A minibinder against the transcriptional regulator CueR

The target was CueR, an HTH-type transcriptional regulator from Enterobacterales. Nothing was measured in a laboratory: every structure was computed, and every effect was judged from a prediction.

Target sequence: MNISDVAKKTGLTSKAIRFYEEKGLVTPPLRTGNGYRSYSAKQLDELTLLRQARQVGFNLDECREMVSLFNSPQRHSSEVKTRTLSKVAEIEGHITKLQLMRQNLLDLAASCPGDDGADCPIIDHLAGCCHSAKSR

Starting binder sequence: SNAEEMRQLFLSVQLMFYMQVLDEFIFEGDDDNDYIGEQFFLKDEIQKAIKEDASIKELKRLVRKARNLVRKARQ

Modelled complex:
Amino acid sequence: MNISDVAKKTGLTSKAIRFYEEKGLVTPPLRTGNGYRSYSAKQLDELTLLRQARQVGFNLDECREMVSLFNSPQRHSSEVKTRTLSKVAEIEGHITKLQLMRQNLLDLAASCPGDDGADCPIIDHLAGCCHSAKSR
Amino acid sequence: SNAEEMRQLFLSVQLMFYMQVLDEFIFEGDDDNDYIGEQFFLKDEIQKAIKEDASIKELKRLVRKARNLVRKARQ
Repeated sequence: MNISDVAKKTGLTSKAIRFYEEKGLVTPPLRTGNGYRSYSAKQLDELTLLRQARQVGFNLDECREMVSLFNSPQRHSSEVKTRTLSKVAEIEGHITKLQLMRQNLLDLAASCPGDDGADCPIIDHLAGCCHSAKSR
Repeated sequence: SNAEEMRQLFLSVQLMFYMQVLDEFIFEGDDDNDYIGEQFFLKDEIQKAIKEDASIKELKRLVRKARNLVRKARQ
């Protein structure tokens, strides 16, 4: 299976696949007699894991650890569970920040008269929150 | 202070949206993406900064870095 076929099957770009190889996150593919990369089912599975792990927010070091667990029958569900729960806690922190932002926007909306006379006071408040001393 | 906490919050949310933009380059871009390594590492820096409630100075630095990288990747 060539890199173009692997890219189509995994939903990764060829650049991303080469980057993962360069950083040691995927088992290096064998080379054909012409020097082209030849990917096996193992690399396809590793790259699929990498794509999914990156999409849920695992960083590169966490992805390296996940691929290591995938490739080792000695790595157990308890270690995978621990890393998963740590990522859940991280996602929960993001949800909290988004909920605070949502509440701040609701408060701004409640303070806005909603008439045509204001040049979008909601946008002005959002800009002013970053420039508190300059909001004149 | 409340003003500083709100500024930190808004920068963090802005950086969450930049992570989505970086993912679009990484996962939905084409093979012309010469910045894929920088995009991967910047996403990881942003995630760490948000998780650790980084300073306003650090968050602003990351916003500038993200804006510049997105601009370069679109040229």

Trial 1. The swap Phe41Leu, in the binder's second helix, was predicted to be neutral, and the starting design was kept. The phenylalanine had rested against the target's Phe19, Lys23 and Leu60, whereas the smaller leucine only grazed Leu60. The ring's extra reach was apparently dispensable in this setting.

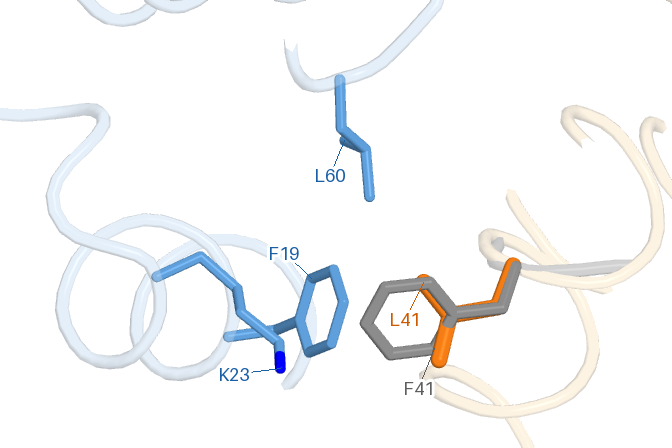
Phe41Leu beside the target's Phe19, Lys23 and Leu60, with the old side chain in gray, the new one in orange and target residues in blue. These views use one predicted model apiece and draw its polar contacts as dashes; the description keeps to bonds found in a majority of the models.

Trial 2. Phe27His in the first helix, with Asn33Tyr in the following loop, scored below the starting design. Phe27 had lain against the target's Leu12, Arg51, Arg54 and Gln55, but the more polar histidine only brushed the first two. Tyr33 found no lasting contact, where asparagine had just reached the target's Lys15. The loss of aromatic packing was a plausible cause, although the swaps were not tested apart.

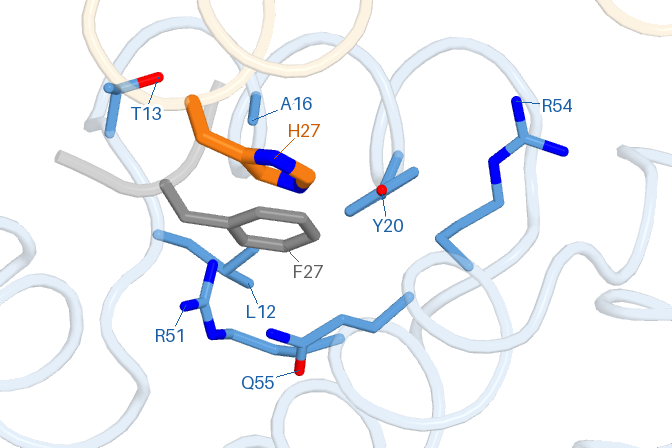
Phe27His among target residues including Leu12, Arg51, Arg54 and Gln55.

Trial 3. The predicted effect of Asp31Ser and Lys51His together was negative. In the binder's loop, Asp31 had hydrogen-bonded to the backbone of the target's Ser14, a contact that serine did not keep. In the second helix, Lys51 had formed a salt bridge with the target's Glu90, which the shorter, mostly uncharged histidine scarcely reached. Either loss could have contributed.

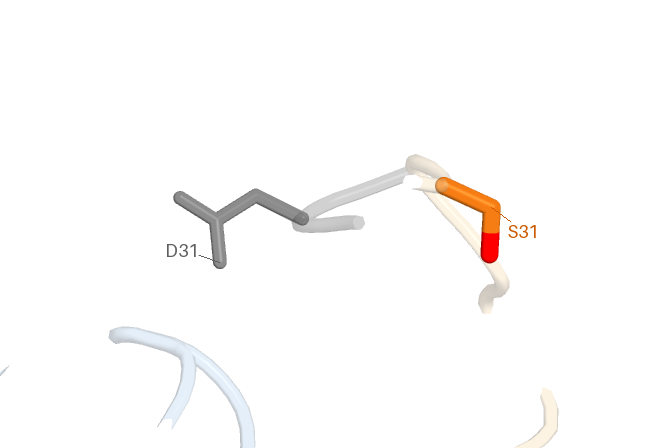
Asp31Ser, with the old binder laid onto the new pose and no target residue near enough to be drawn.

Trial 4. Phe40Leu and Asp44Val, a turn apart in the second helix, were predicted to be strongly deleterious. Phe40 had nestled among the target's Phe19, Tyr20, Arg54 and Leu60. Asp44 had paired with the charge of Arg54, touched Asn59 and hydrogen-bonded to the backbone of Leu60. The variant could not be placed reliably on the target, perhaps because it gave up a broad ring and a charged anchor at once.

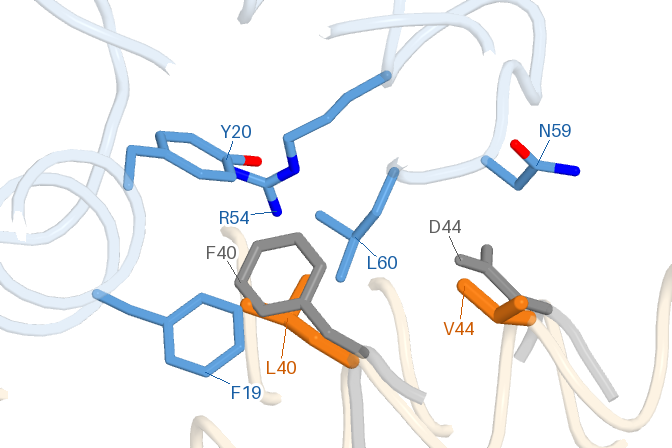
Phe40Leu and Asp44Val with the target's Phe19, Tyr20, Arg54, Asn59 and Leu60.

Trial 5. With Met16Phe, in the first helix, the binder scored below the starting design. Methionine had fitted against His94, Lys97 and Leu98 on a target helix, and phenylalanine kept only His94 and Leu98. Elsewhere, binder Phe10 lost the target's Cys129, and binder Lys51 lost its salt bridge. A flexible chain seemed to suit this surface better than a rigid ring.

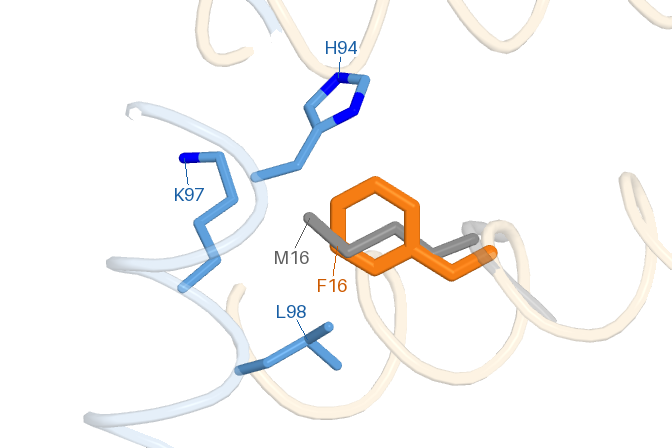
Met16Phe against the target's His94, Lys97 and Leu98.

Trial 6. Asp44Glu had a negative predicted effect. Glutamate preserved both the salt bridge to the target's Arg54 and the hydrogen bond to the Leu60 backbone. However, binder residues Met16, Gln47 and Lys51 lost their packing against the target's Lys97, Gly57 and Glu90, respectively. One extra methylene may have let the local bonds form only at the price of shifting the rest of the binder.

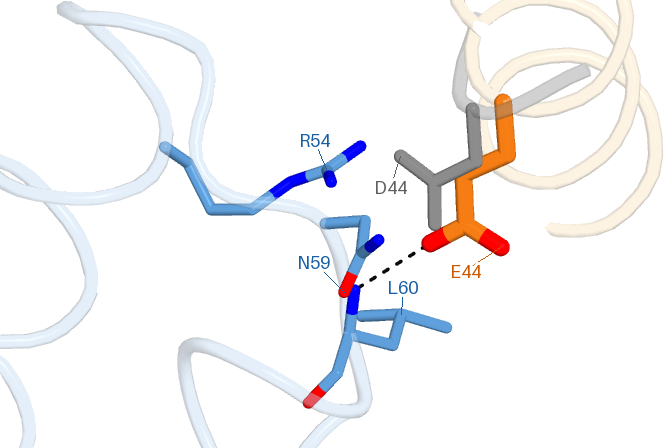
Asp44Glu with the target's Arg54, Asn59 and Leu60.

Trial 7. Met6Lys, early in the first helix, was predicted to be beneficial, and the variant became the best design so far. Both side chains made only glancing contact with the target's Asn104. Farther away, binder Asp31 gained a backbone hydrogen bond with the target's Lys15, while binder Ile36 stopped packing against that residue. Lysine generally suits an exposed position, but the contacts offered no clear explanation.

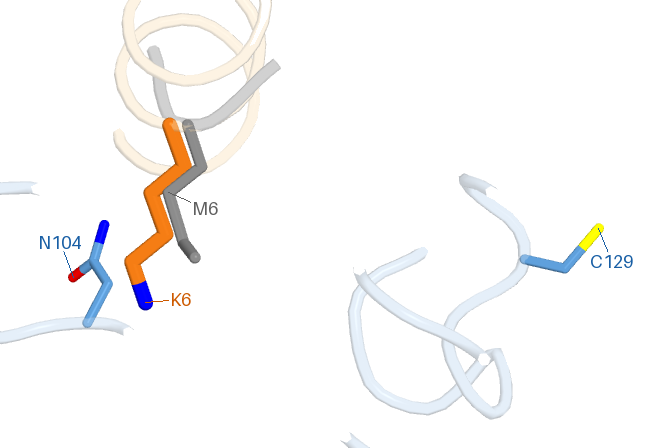
Met6Lys near the target's Asn104 and Cys129.

Trial 8. Asp44Ser scored below the best design so far, which now carried Lys6. The short, neutral serine lost the salt bridge to the target's Arg54 and the hydrogen bond to Leu60, retaining only a faint touch on Asn59. The binder's nearby Phe41 and Lys43 also lost contacts. Taken with the glutamate variant, this suggested that the site needed both the charge and the length of aspartate.

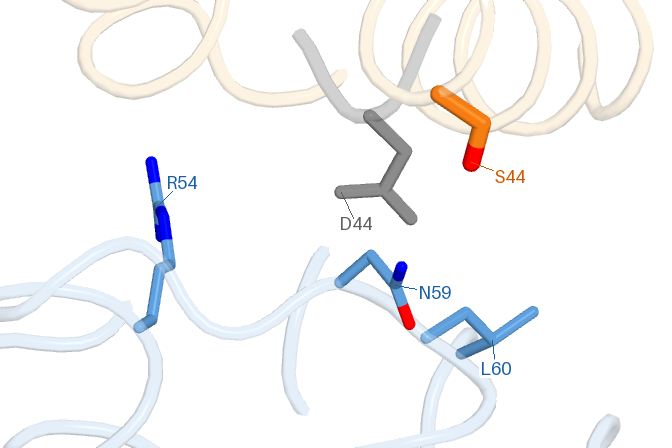
Asp44Ser with the target's Arg54, Asn59 and Leu60.

Trial 9. For Met19Arg in the first helix and Gln39Leu in the second, the joint predicted effect was negative. The binder's Met19 had skimmed the target's His94, and arginine merely added an equally light contact with Gly57. Neither residue at position 39 engaged the target steadily. The new charge thus had no partner, but the contacts did not show which swap was responsible.

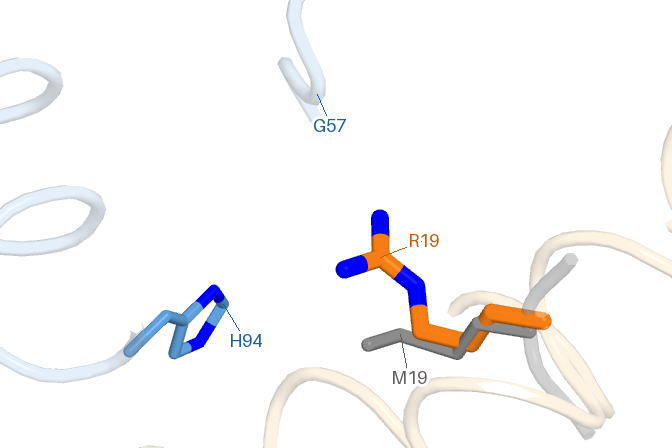
Met19Arg near the target's Gly57 and His94.

Trial 10. Ile36Val, in the second helix, was predicted to be neutral and was not carried forward. Isoleucine had no persistent target contact in the best design so far, whereas the slightly smaller valine settled against the target's Lys15, Ala16 and Phe19. Binder Asp31 meanwhile lost its hydrogen bond to the Lys15 backbone, so gain and loss may have cancelled.

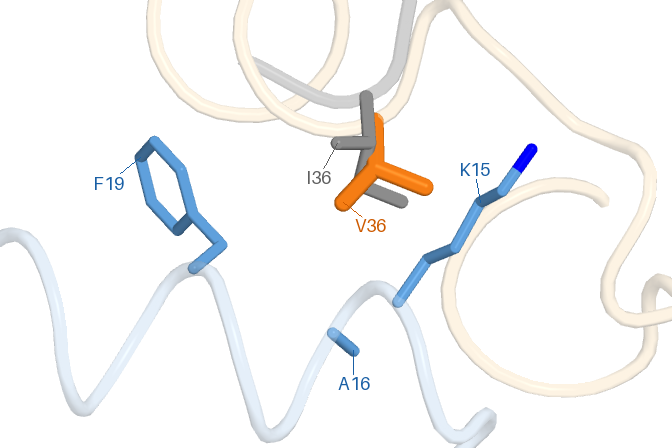
Ile36Val against the target's Lys15, Ala16 and Phe19.

Trial 11. Met19Arg combined with Phe40Ala scored below the best design so far. Arg19 lay only loosely beside the target's Arg54 and Gly57. Of the four target residues that Phe40 had packed against, alanine kept only Phe19, although its backbone hydrogen-bonded to Arg54. The binder's Asp31 also let go of the target's Ser14 and Lys15. Removing the ring probably left a hydrophobic patch uncovered, but its share of the effect was not isolated.

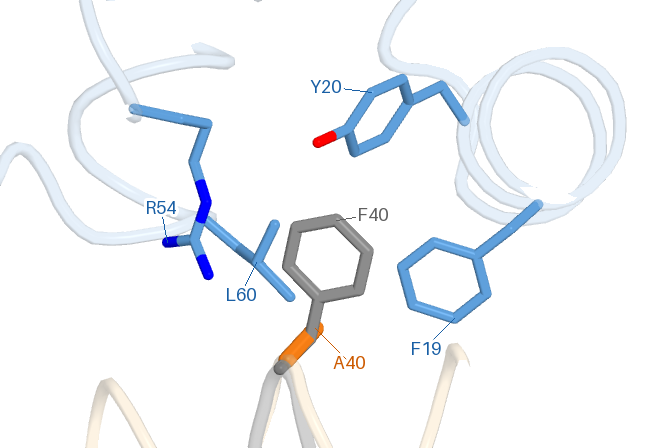
Phe40Ala with the target's Phe19, Tyr20, Arg54 and Leu60.

Trial 12. Met19Arg alone was predicted to be deleterious. Where methionine had grazed the target's His94, arginine grazed His94 and Gly57 without forming a hydrogen bond or salt bridge. An unpartnered positive charge may have been costly in this background. The swap could therefore have accounted for some or all of the decline in trials 9 and 11.

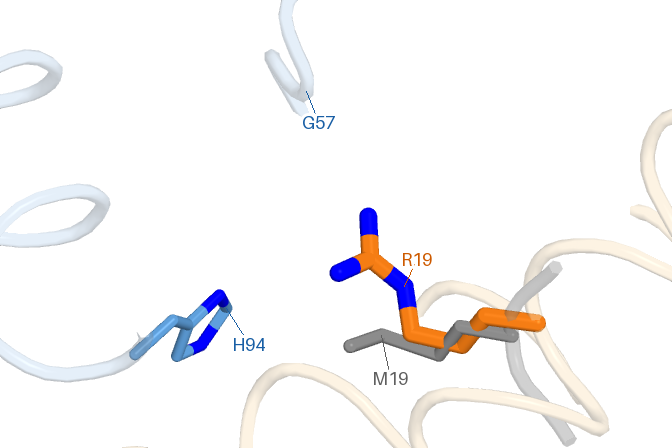
Met19Arg near the target's Gly57 and His94.

Trial 13. The predicted effect of Asp23Thr, in the binder's first helix, was negative. Neither side chain stayed in touch with the target, so contacts did not explain the result. The swap did remove a negative charge from a binder facing several basic target residues, and an indirect electrostatic cost was possible.

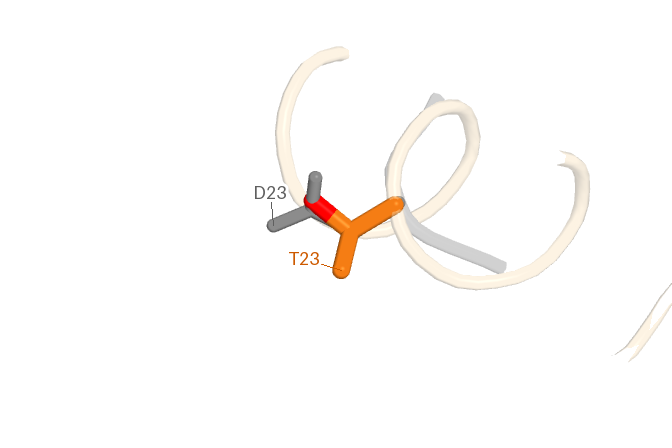
Asp23Thr, with no target residue near enough to be drawn.

Trial 14. Phe10Arg, in the first helix, scored far below the best design so far. Phenylalanine had packed against the target's Met101 and Leu126, and with arginine no dependable binding arrangement emerged. These nonpolar side chains could offer nothing to compensate a buried charge, which was the likely reason.

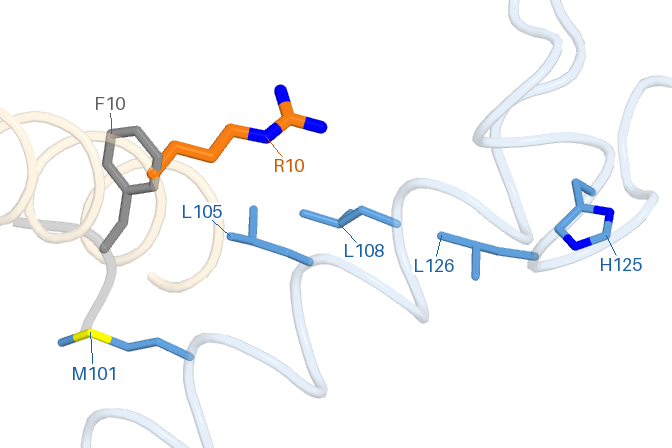
Phe10Arg amid the target's Met101, Leu105, Leu108, His125 and Leu126.

Trial 15. Ile50Tyr, late in the second helix, had a strongly negative predicted effect. Isoleucine had leaned on the target's Lys97, whose long hydrocarbon stem can serve as a packing surface. With tyrosine, the binder's position on the target became uncertain. The larger ring may not have fitted where the binder's two helices approached the same lysine.

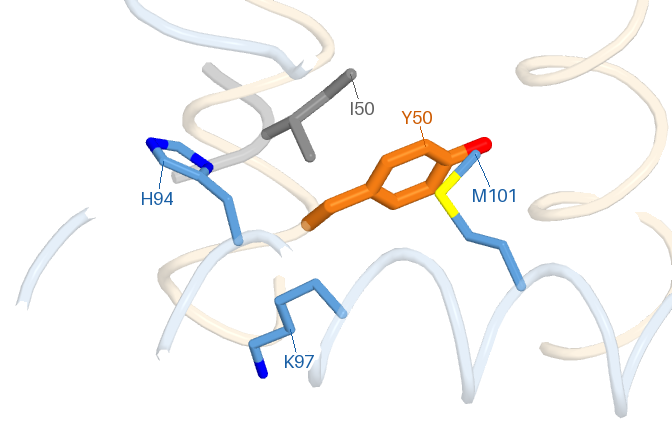
Ile50Tyr near the target's His94, Lys97 and Met101.

Trial 16. Met19Arg together with Lys43Gln was predicted to be beneficial, and both swaps joined Lys6 in the best design so far. In the second helix, Lys43 had hydrogen-bonded to the backbone of the target's Arg54 while holding a like charge close to it. Neutral Gln43 also hydrogen-bonded to Arg54. Arg19, replacing a methionine that had hardly met the target, now reached the Arg54 backbone, though it brought its own positive charge near. Since Met19Arg alone had been deleterious, removing the lysine may have made that spot accessible to arginine. Lys43Gln was never tested alone, so whether Arg19 added anything remained open.

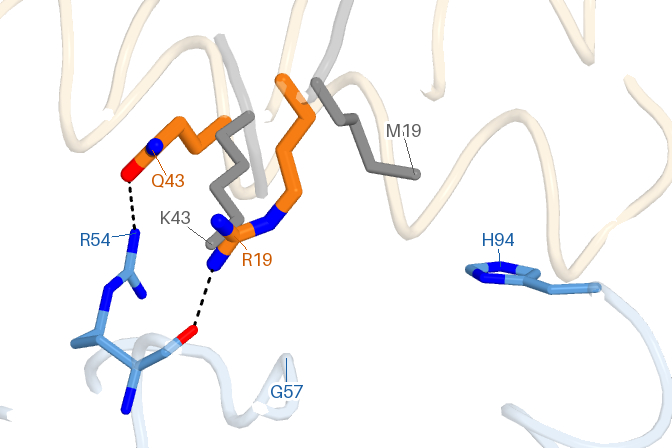
Lys43Gln and Met19Arg with the target's Arg54, Gly57 and His94.

Trial 17. Gln47Ser, in the second helix, scored level with the best design so far and was not retained. Glutamine had hydrogen-bonded to the target's Glu90 and to the backbone of Gly57, whereas the shorter serine only brushed Glu90. Those bonds apparently added little, as can happen when water offers polar groups equally good partners.

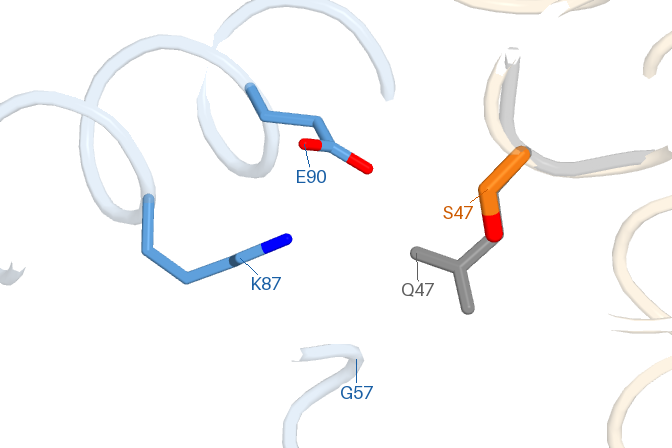
Gln47Ser near the target's Gly57, Lys87 and Glu90.

Trial 18. Phe41Leu with Ile46Ala, both in the second helix, was predicted to be deleterious. Leucine again gave up the target's Phe19 and Lys23 and scarcely reached Leu60. Position 46 had no steady target contact before or after, yet binder Arg19 lost its hydrogen bond to the Arg54 backbone. Because Phe41Leu had been neutral in trial 1, Ile46Ala may have loosened the binder's own packing, although the background had also changed.

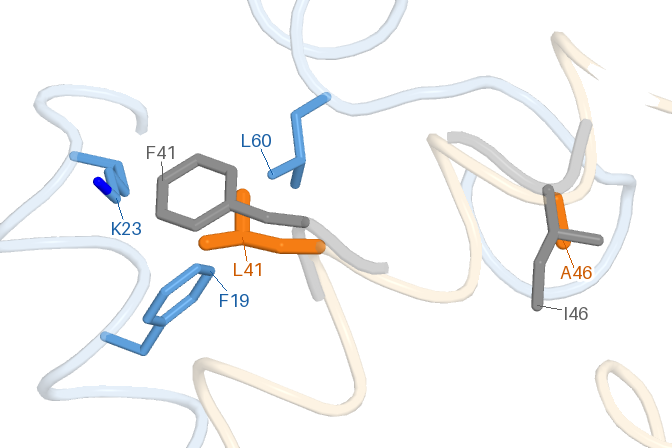
Phe41Leu and Ile46Ala, with the target's Phe19, Lys23 and Leu60.

The best design overall came from trial 16 and carried Met6Lys, Met19Arg and Lys43Gln. It scored far above the starting design, and its interface was predicted with confidence.

Final binder sequence: SNAEEKRQLFLSVQLMFYRQVLDEFIFEGDDDNDYIGEQFFLQDEIQKAIKEDASIKELKRLVRKARNLVRKARQ

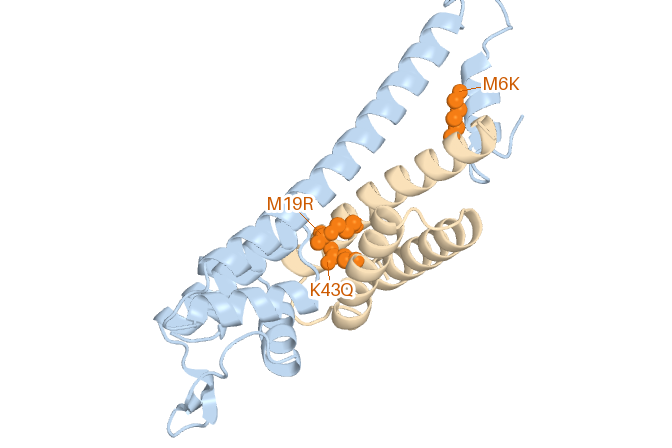
The final complex, with the target in pale blue, the binder in pale orange and the side chains that differ from the start as orange spheres.

The predictions favored a binder that covered two largely nonpolar areas of CueR. At the first, binder Leu9, Phe10, Val13, Met16 and Ile50 lay along the target helix bearing His94, Lys97, Leu98 and Met101, with binder Asp53 pairing with Lys97. The preferred side chains were hydrophobic at position 10, flexible at 16 and compact at 50. At the second area, binder Phe40 and Phe41 covered the target's Phe19 and Leu60. Every variant lacking Phe40 scored lower, though each carried a second swap, whereas position 41 tolerated leucine on its own.

Around the target's Arg54, the predictions favored aspartate at binder position 44, with neutral glutamine at 43 alongside arginine at 19. Lysine at 6 and aspartate at 23 were also preferred despite having little or no target contact, while positions 36 and 47 accepted smaller residues. The changes to avoid were a positive charge at 10, an aromatic ring at 16 or 50, a longer or uncharged residue at 44, and arginine at 19 while lysine remained at 43.